Designing a nanobody against a lipocalin-like protein

The target is a lipocalin-like domain-containing protein from Gammaproteobacteria.

Target sequence: MSEKIDDFRFVHVSNTYSQNAEGQLVSQVNMKSETDMAVYGEVWSTLTFLQNYETPDAESGEVSFAGEAFHSDGTKTIGFQKGTWKKAGNHVWELEMVGKDSREGDLKTVSRISLETLIWEGSVFRL

Starting nanobody, numbered sequentially rather than by an antibody scheme: EVQLQESGGGLVQAGGSLRLSCAASGSLSGVLYAGWYRQAPGKQREVVAVIFLGDNTEYVDSVKGRFTISRDNAKNTVYLQMNSLKPEDTAVYYCNVGGVSYGLSDEWGKGTLVTVSS

Folding the sequences together gives this model.
Amino acid sequence: MSEKIDDFRFVHVSNTYSQNAEGQLVSQVNMKSETDMAVYGEVWSTLTFLQNYETPDAESGEVSFAGEAFHSDGTKTIGFQKGTWKKAGNHVWELEMVGKDSREGDLKTVSRISLETLIWEGSVFRL
Amino acid sequence: EVQLQESGGGLVQAGGSLRLSCAASGSLSGVLYAGWYRQAPGKQREVVAVIFLGDNTEYVDSVKGRFTISRDNAKNTVYLQMNSLKPEDTAVYYCNVGGVSYGLSDEWGKGTLVTVSS
């Protein structure tokens, strides 16, 4: 049974786009914590989406996360996650990811990101 | 702000079934996960079942194979189907939802009492 350990609300910073060797659009969405998280403190992160040229309106796809947390005591945490996104409204996507970080170990997150609000928010569960 | 109301509890003999309902006052479309919890007399509240996005579910070991959590967003309702009930399942059952800011998960309702007789 997964244990909820934190909630988060991240604000948008910037996007970076490139094309990978497979010809996919690589969308890197840079986000940071709006206010300090209870467990993680201040977090800076990138969500990476892969999109196929032939199917720009796909209903679901792959997403990954990479980020680092800066704690008030001066220590850091590094984390990575992979998972899926699914359309959940007009430029709104639901994300489910699993991964790990260097402090809490194995994790699951469930979240939503909206282009209209520029907010990524969700909950963190320890596995 | 979403308010939750539990119903469907009652007295049932061991081996019987009940279906609990958790009606929301508003839309559940923004909810990232929902759960059923229970508190037996003299014990702390424990998680029973959780349903996540994509309808992935998790259960405490003591109820696996007997209980099923589900949700119906059209009816703004979360359900717990409880089969093969045991006296050890006797508790007040609560629902809650999460993953949306608004303090919703900090407020517990009165719950619905389930009593399983031997």
């Amino acid at each position: 049974m997964s244990e909820k350990i934190d909630d988060f609300r991240f604000v948008h910073v910037s996007n970076t786009y490139s094309q990978n060797a497979e010809g996919q659009l690589v969308s890197q969405v840079n986000m940071k914590s709006e206010t300090d998280m209870a467990v993680y403190g201040e977090v800076w992160s990138t969500l990476t989406f892969l999109q196929n040229y032939e199917t720009p309106d796909a209903e679901s796809g792959e997403v990954s996360f990479a980020g680092e947390a800066f704690h008030s005591d001066g220590t850091k945490t590094i984390g990575f996650q992979k998972g899926t996104w699914k359309k959940a409204g007009n430029h709104v996507w639901e994300l489910e990811m699993v991964g790990k970080d260097s402090r809490e170990g194995d994790l699951k997150t469930v979240s939503r990101i909206s282009l209209e609000t520029l907010i990524w928010e969700g909950s963190v569960f320890r596995l | 702000e979403v308010q939750l109301q539990e119903s469907g509890g009652g007295l049932v003999q061991a081996g019987g079934s009940l279906r609990l309902s958790c009606a929301a006052s508003g839309s559940l479309s923004g909810v990232l996960y929902a759960g059923w919890y229970r508190q037996a007399p003299g014990k702390q509240r424990e998680v029973v079942a959780v349903i996540f996005l994509g309808d992935n579910t998790e259960y405490v070991d003591s109820v696996k194979g007997r209980f099923t959590i589900s949700r119906d967003n059209a009816k703004n309702t979360v359900y717990l189907q409880m089969n093969s009930l045991k006296p050890e399942d006797t508790a007040v059952y609560y629902c809650n939802v999460g993953g949306v800011s608004y303090g919703l998960s900090d407020e517990w309702g009165k719950g619905t009492l389930v009593t399983v007789s031997s």

All structures and binding effects here are computed predictions, not measurements.

1. Suppose Val31Leu/Leu32Asp/Ser101Arg is introduced into the binder. What happens to its binding? It is predicted to weaken greatly, and the starting design stays. The binder's Leu32 lies against the target's Val110, Ser111, Arg112 and Gly122, whereas the mutant cannot be placed reliably. Burying a charged aspartate there is a plausible cost, though the other substitutions may contribute.

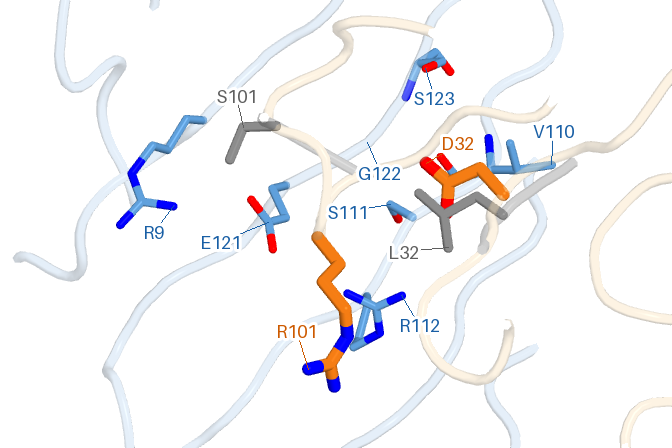
Leu32Asp/Ser101Arg overlaid on the earlier pose near target Val110 and Arg112, with old side chains gray, new ones orange and target residues blue. Each close-up shows one of several predicted models, with close polar atoms joined by dashes; a bond that most other predictions lack is treated as absent in the text.

2. Does Val31Trp/Leu32His/Glu58Trp/Ser101Tyr outperform the starting design? No, it is predicted to bind far worse and is dropped. No dependable complex emerges. Besides replacing Leu32, it removes the binder's Glu58, which hydrogen-bonds to target Ser2 and forms a salt bridge with Lys108. Tryptophan cannot supply that charge pairing.

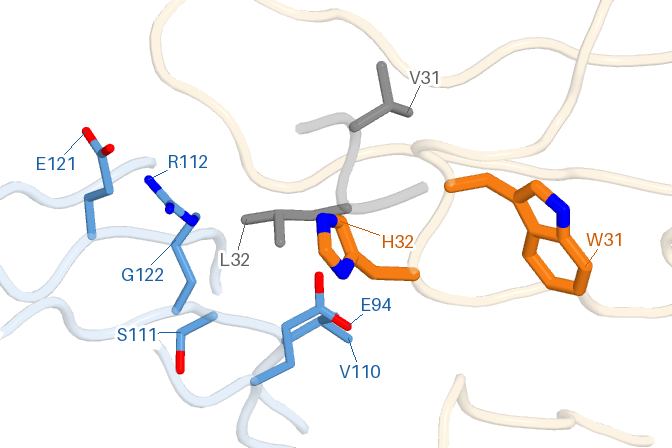
Val31Trp/Leu32His near target Glu94, Val110 and Arg112.

3. Is Ser29Thr/Gly54Phe/Asn56Thr a gain, a loss or a wash? A large predicted gain, making this the best design so far. Where Gly54 only grazed the target, Phe54 lies across its Thr84, Lys86, Glu94, Leu95 and Glu96, and hydrogen-bonds through its backbone to Glu96. Even charged side chains have hydrocarbon stems that a ring can cover. Thr56 keeps the hydrogen bond to target Glu96 and adds one to Lys108, while Thr29 makes no lasting contact. These additions apparently outweigh the loss of Glu58's hydrogen bonds to target Ser2.

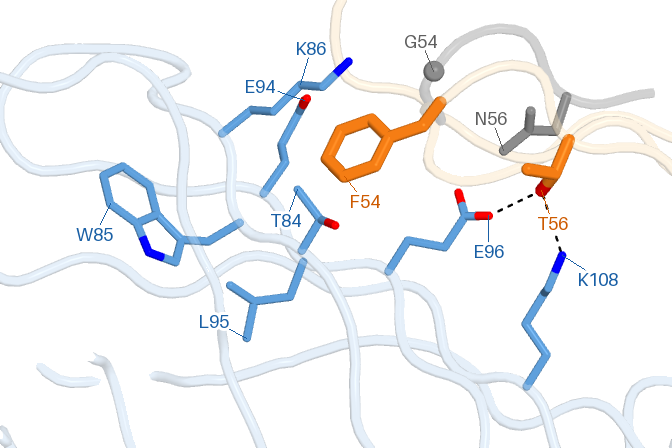
Gly54Phe/Asn56Thr beside target Lys86, Glu94, Glu96 and Lys108.

4. Should Glu58Asn/Val100Gln be prioritized when choosing binders to make? There is no particular reason, as predicted binding is about the same, and mutant 3 stays. Asn58 gains a hydrogen bond to target Ser2 but gives up Glu58's contact with Leu127. Gln100 loses valine's contact with target Glu121 and only brushes Arg112. The changes may cancel.

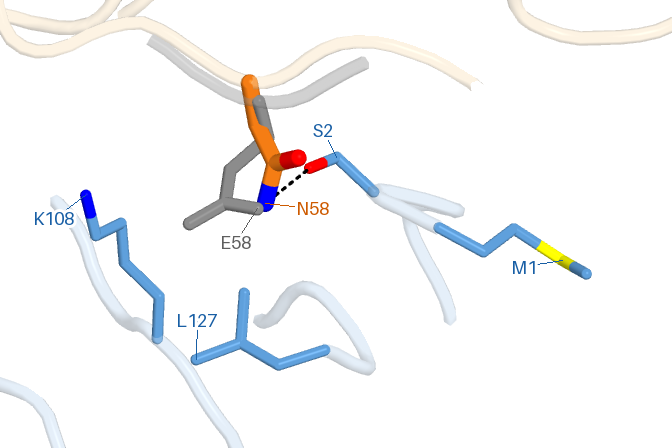
Glu58Asn near target Ser2 and Leu127.

5. How does Gly30Ala/Val31Asp change engagement with the target? It weakens predicted engagement, so neither substitution is kept. Gly30's backbone hydrogen bond to target Arg112 disappears with alanine. Asp31 forms a salt bridge with Arg112, which valine scarcely reached, but also sits near the target's negative Glu94. Repulsion and the lost bond probably outweigh the new pairing.

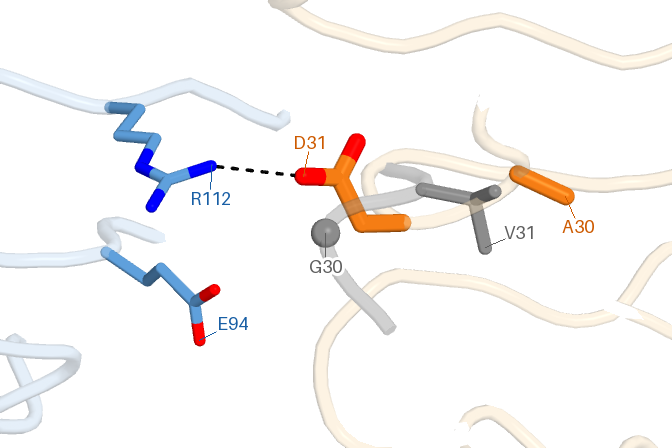
Gly30Ala/Val31Asp beside target Glu94 and Arg112.

6. Is Phe52Ile/Glu58Thr/Leu104Met/Asp106Phe deleterious to binding? Yes, severely so in the prediction, and it is discarded. In the best design so far, Phe52 rests against target Lys108, Val110 and Phe125, Leu104 against Asp7, Phe8, Glu121 and Gly122, and Asp106 pairs with Lys4. The mutant has no credible binding position, so the lost ring and lost salt bridge are only suspects.

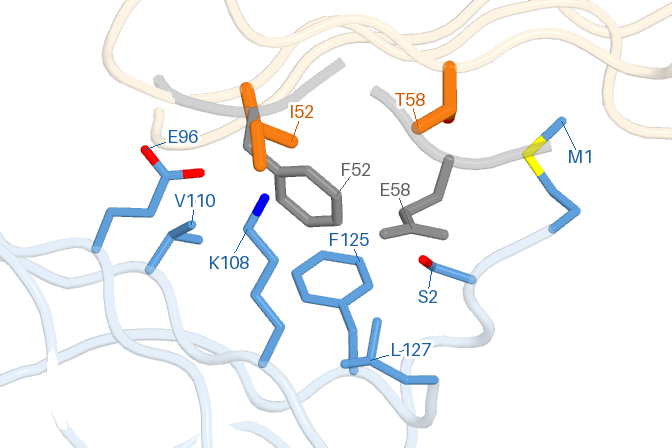
Phe52Ile/Glu58Thr near target Ser2, Lys108, Val110 and Phe125.

7. Suppose the binder carries Tyr33Leu/Leu53Gly/Phe54Ser/Asp106Asn. What happens? Predicted binding falls sharply, leaving mutant 3 in place. The new arrangement is uncertain, but much has been removed. Tyr33 hydrogen-bonds to target Lys4 and contacts Ser123 and Phe125, while Leu53 covers Glu94 and Val110 beside the Phe54 ring. Shrinking these side chains and neutralizing Asp106 likely strips away both surface fit and charge attraction.

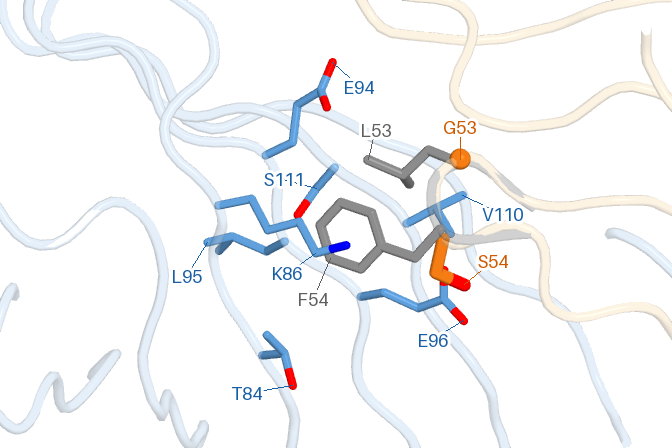
Leu53Gly/Phe54Ser overlaid on the earlier pose near target Lys86, Glu94, Glu96 and Val110.

8. Does Glu58Asp/Ser101Gly outperform the best design so far? Yes, it is predicted to bind better and takes its place. Glu58 merely touched target Ser2 and Leu127. Asp58, one carbon shorter, nestles against Met1 and Ser2 and hydrogen-bonds to both the side chain and backbone of Ser2. Position 101 only trades a glancing contact with target Arg112 for one with Glu121. Aspartate's fit is the visible explanation, though glycine could also ease the loop's shape.

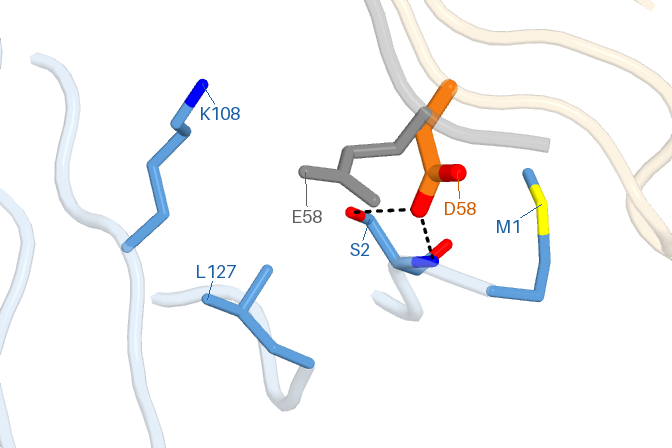
Glu58Asp beside target Met1 and Ser2.

9. Does Leu32Met/Phe54Lys/Thr56Tyr/Gly103Lys come out as a gain, a loss or a wash? A large predicted loss, so mutant 8 stays. No trustworthy pose is found. Lys54 would replace the ring with a positive charge near target Lys86, and Tyr56 may be too bulky where threonine bonds to Glu96 and Lys108. Methionine keeps position 32 nonpolar, but its own effect cannot be separated.

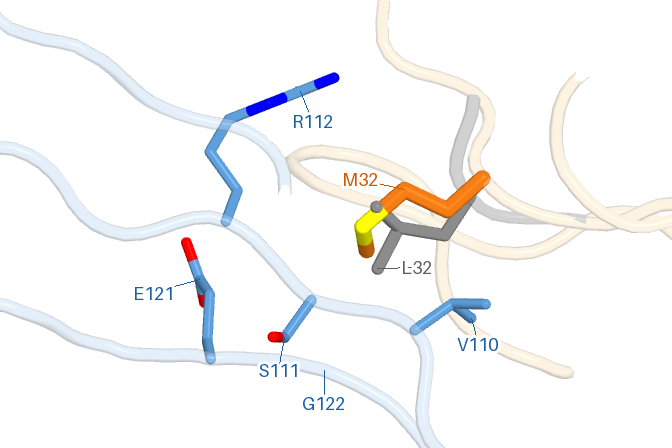
Leu32Met near target Val110, Ser111 and Arg112.

10. Does Phe52Ile/Leu53Met/Tyr102His deserve priority? No, predicted binding falls steeply and it is set aside. The mutant's placement is unresolved. The binder's Tyr102 had no stable contact, while Phe52 and Leu53 both meet target Val110. Phe52Ile also appeared in mutant 6, suggesting that isoleucine cannot replace the ring's broad face.

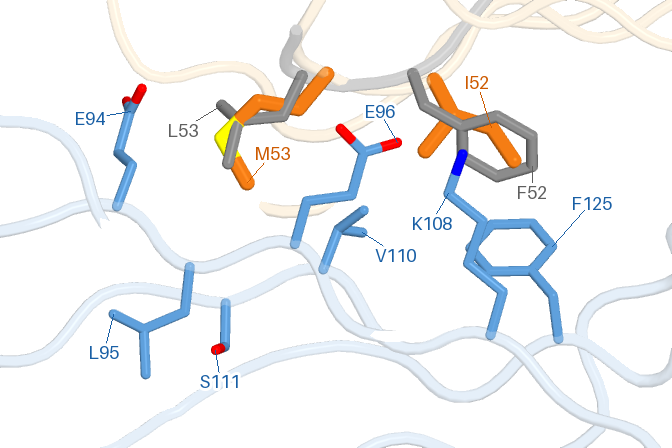
Phe52Ile/Leu53Met near target Glu94, Val110 and Phe125.

11. How does Thr56Ser/Val100Ala/Tyr102Gly/Leu104Val change engagement? It strengthens predicted engagement and becomes the best design so far. Ser56 preserves the hydrogen bonds to target Glu96 and Lys108. In mutant 8, binder residues 100, 102 and 104 had no persistent contact. Now Val104 settles against target Asp7, Glu121 and Gly122, and Gly102 brushes Arg112, while Ala100 stays clear. Smaller side chains may let this loop, CDR3, sit closer.

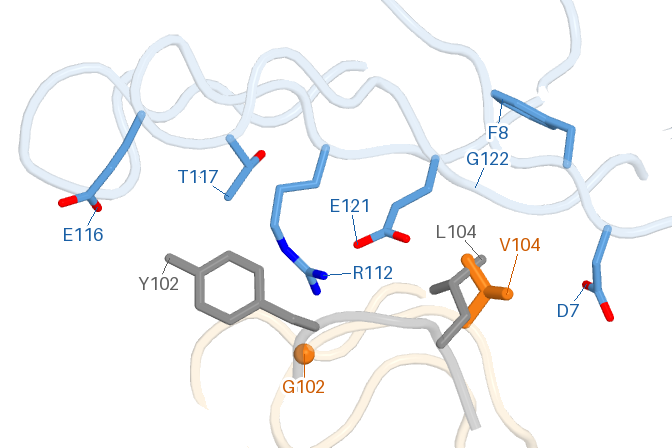
Tyr102Gly/Leu104Val near target Asp7, Arg112, Glu121 and Gly122.

12. Is Leu53Arg/Asp58Glu/Gly99Glu deleterious? Yes, it is predicted to be very harmful, and mutant 11 stays. Arg53 forms a salt bridge with target Glu94 but loses leucine's contact with Val110. Glu58 forfeits the hydrogen bonds to target Ser2, and Glu99 loses glycine's backbone bond to Arg112. As in mutant 5, a new salt bridge seems unable to pay for the accompanying losses.

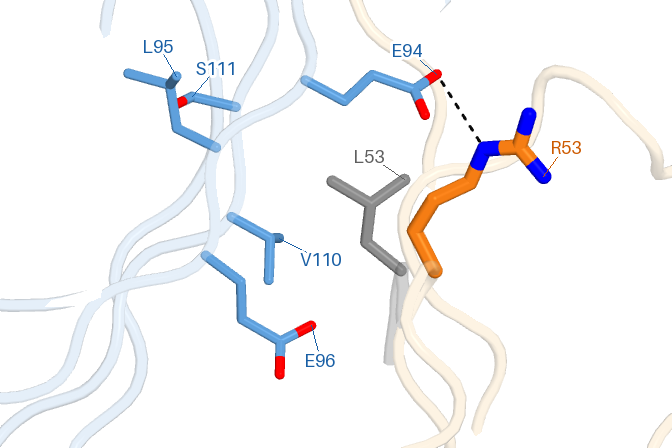
Leu53Arg beside target Glu94 and Val110.

13. Suppose Tyr33Phe/Asp58Tyr/Gly99Glu is introduced. What follows? Binding is expected to weaken greatly, and the mutant is dropped. It has no convincing pose. Phe33 lacks tyrosine's hydroxyl, the likely partner of target Lys4, and the other substitutions replace residues that bond to Ser2 and Arg112. Disturbing these separate polar anchors together may explain the decline.

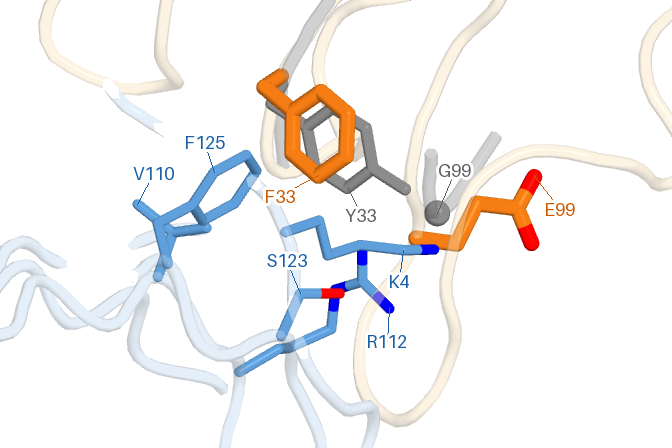
Tyr33Phe/Gly99Glu overlaid on the earlier pose near target Lys4, Arg112 and Phe125.

14. Does Leu32Gln/Gly102Arg outperform the best design so far? No, it is predicted to underperform badly and is not kept. Gln32 still meets target Val110 and Ser111 and adds a hydrogen bond to Glu121's backbone, but loses Gly122. Arg102 finds no steady partner, and the binder's Val104 lets go of target Asp7, Glu121 and Gly122. A large positive residue near target Arg112 may displace CDR3, and glutamine may suit leucine's site poorly.

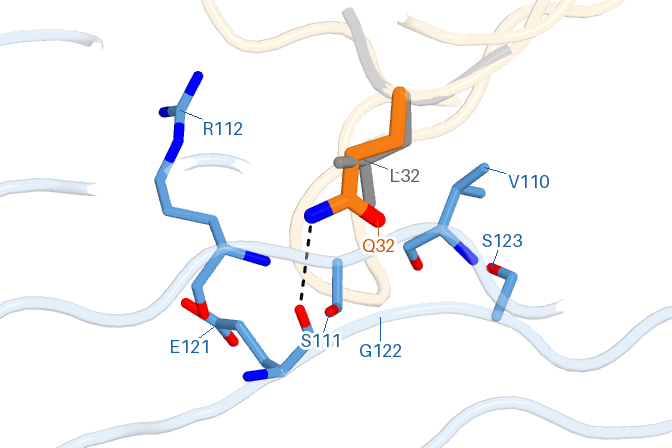
Leu32Gln beside target Val110, Ser111 and Glu121.

15. Is Gly30Leu/Phe52Asn/Gly103Pro a gain, a loss or a wash? A heavy predicted loss, so mutant 11 remains. The complex cannot be modelled with confidence. The binder's Gly30 and Gly103 make backbone hydrogen bonds to target Arg112 and Glu121, respectively. Leucine and proline restrict backbone shape, and proline has no amide hydrogen to donate. Asn52 also removes the ring covering target Val110 and Phe125.

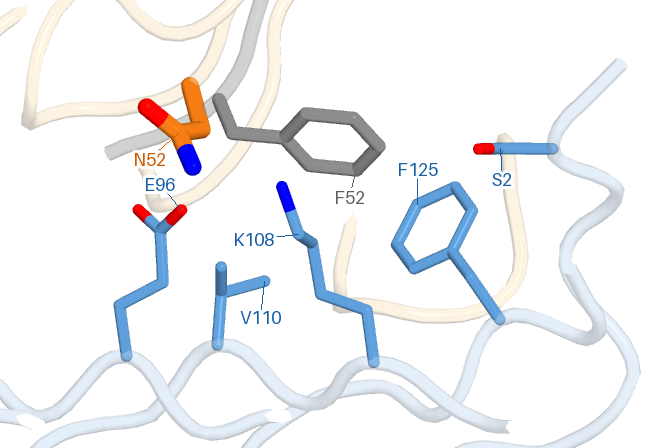
Phe52Asn overlaid on the earlier pose near target Lys108, Val110 and Phe125.

16. Should Leu53Met/Phe54Asn be prioritized? No, predicted binding falls and it is left behind. Met53 keeps leucine's contacts and also reaches target Leu95 and Glu96. Asn54 hydrogen-bonds to Glu96 but abandons Lys86, Glu94 and Leu95, and the binder's Ser56 loses its own bond to Glu96. Methionine's extra reach apparently cannot make up for the missing ring.

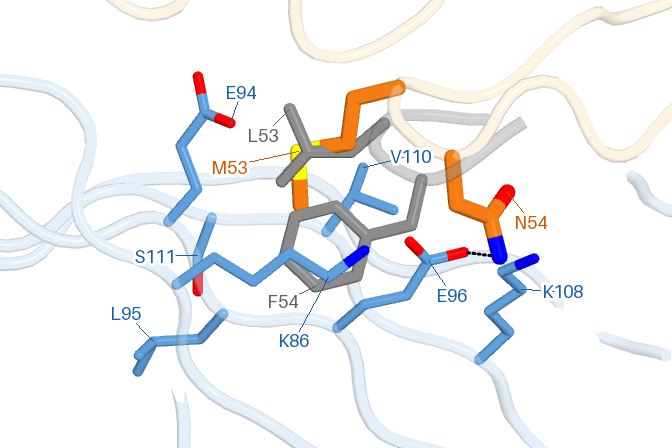
Leu53Met/Phe54Asn near target Lys86, Glu94, Leu95 and Glu96.

The best design overall is mutant 11, which builds on mutants 3 and 8. Relative to the start it carries Ser29Thr/Gly54Phe/Asn56Ser/Glu58Asp/Val100Ala/Ser101Gly/Tyr102Gly/Leu104Val, and it is predicted to bind far better, with a confidently modelled interface.

Final sequence: EVQLQESGGGLVQAGGSLRLSCAASGSLTGVLYAGWYRQAPGKQREVVAVIFLFDSTDYVDSVKGRFTISRDNAKNTVYLQMNSLKPEDTAVYYCNVGGAGGGVSDEWGKGTLVTVSS

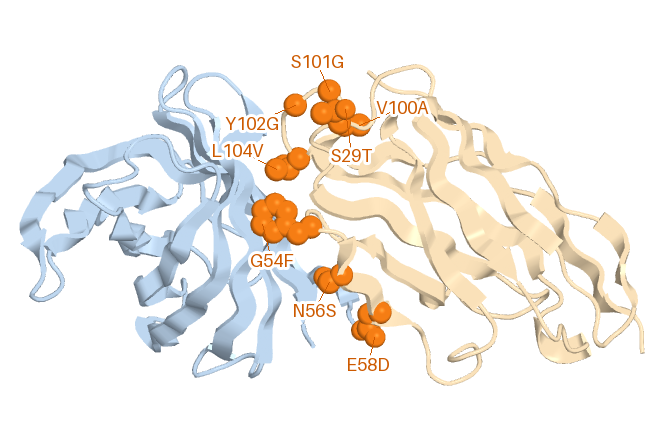
The final complex, with the target pale blue, the binder pale orange and side chains that differ from the start as orange spheres.

What does this target want from a binder? No substitution was tested alone, so individual preferences are inferences. The predictions favor nonpolar and aromatic cover of its strands: binder Leu32, Phe52 and Leu53 around target Val110, Tyr33 against Lys4 and Phe125, Phe54 across Lys86 and Glu94 to Glu96, and Val104 by Glu121 and Gly122.

They also favor compact polar anchors: serine or threonine at binder position 56 for target Glu96 and Lys108, Asp58 for Ser2, and Asp106 for Lys4. Glycines at binder positions 30, 99 and 103 supply backbone bonds to target Arg112 and Glu121, and small residues appear to suit positions 100 to 102.

The predictions argue against charged or polar replacements for Leu32, losing the rings at 33, 52 or 54, bulk at 56, 58 or the bonding glycines, and salt bridges gained at the expense of existing fit.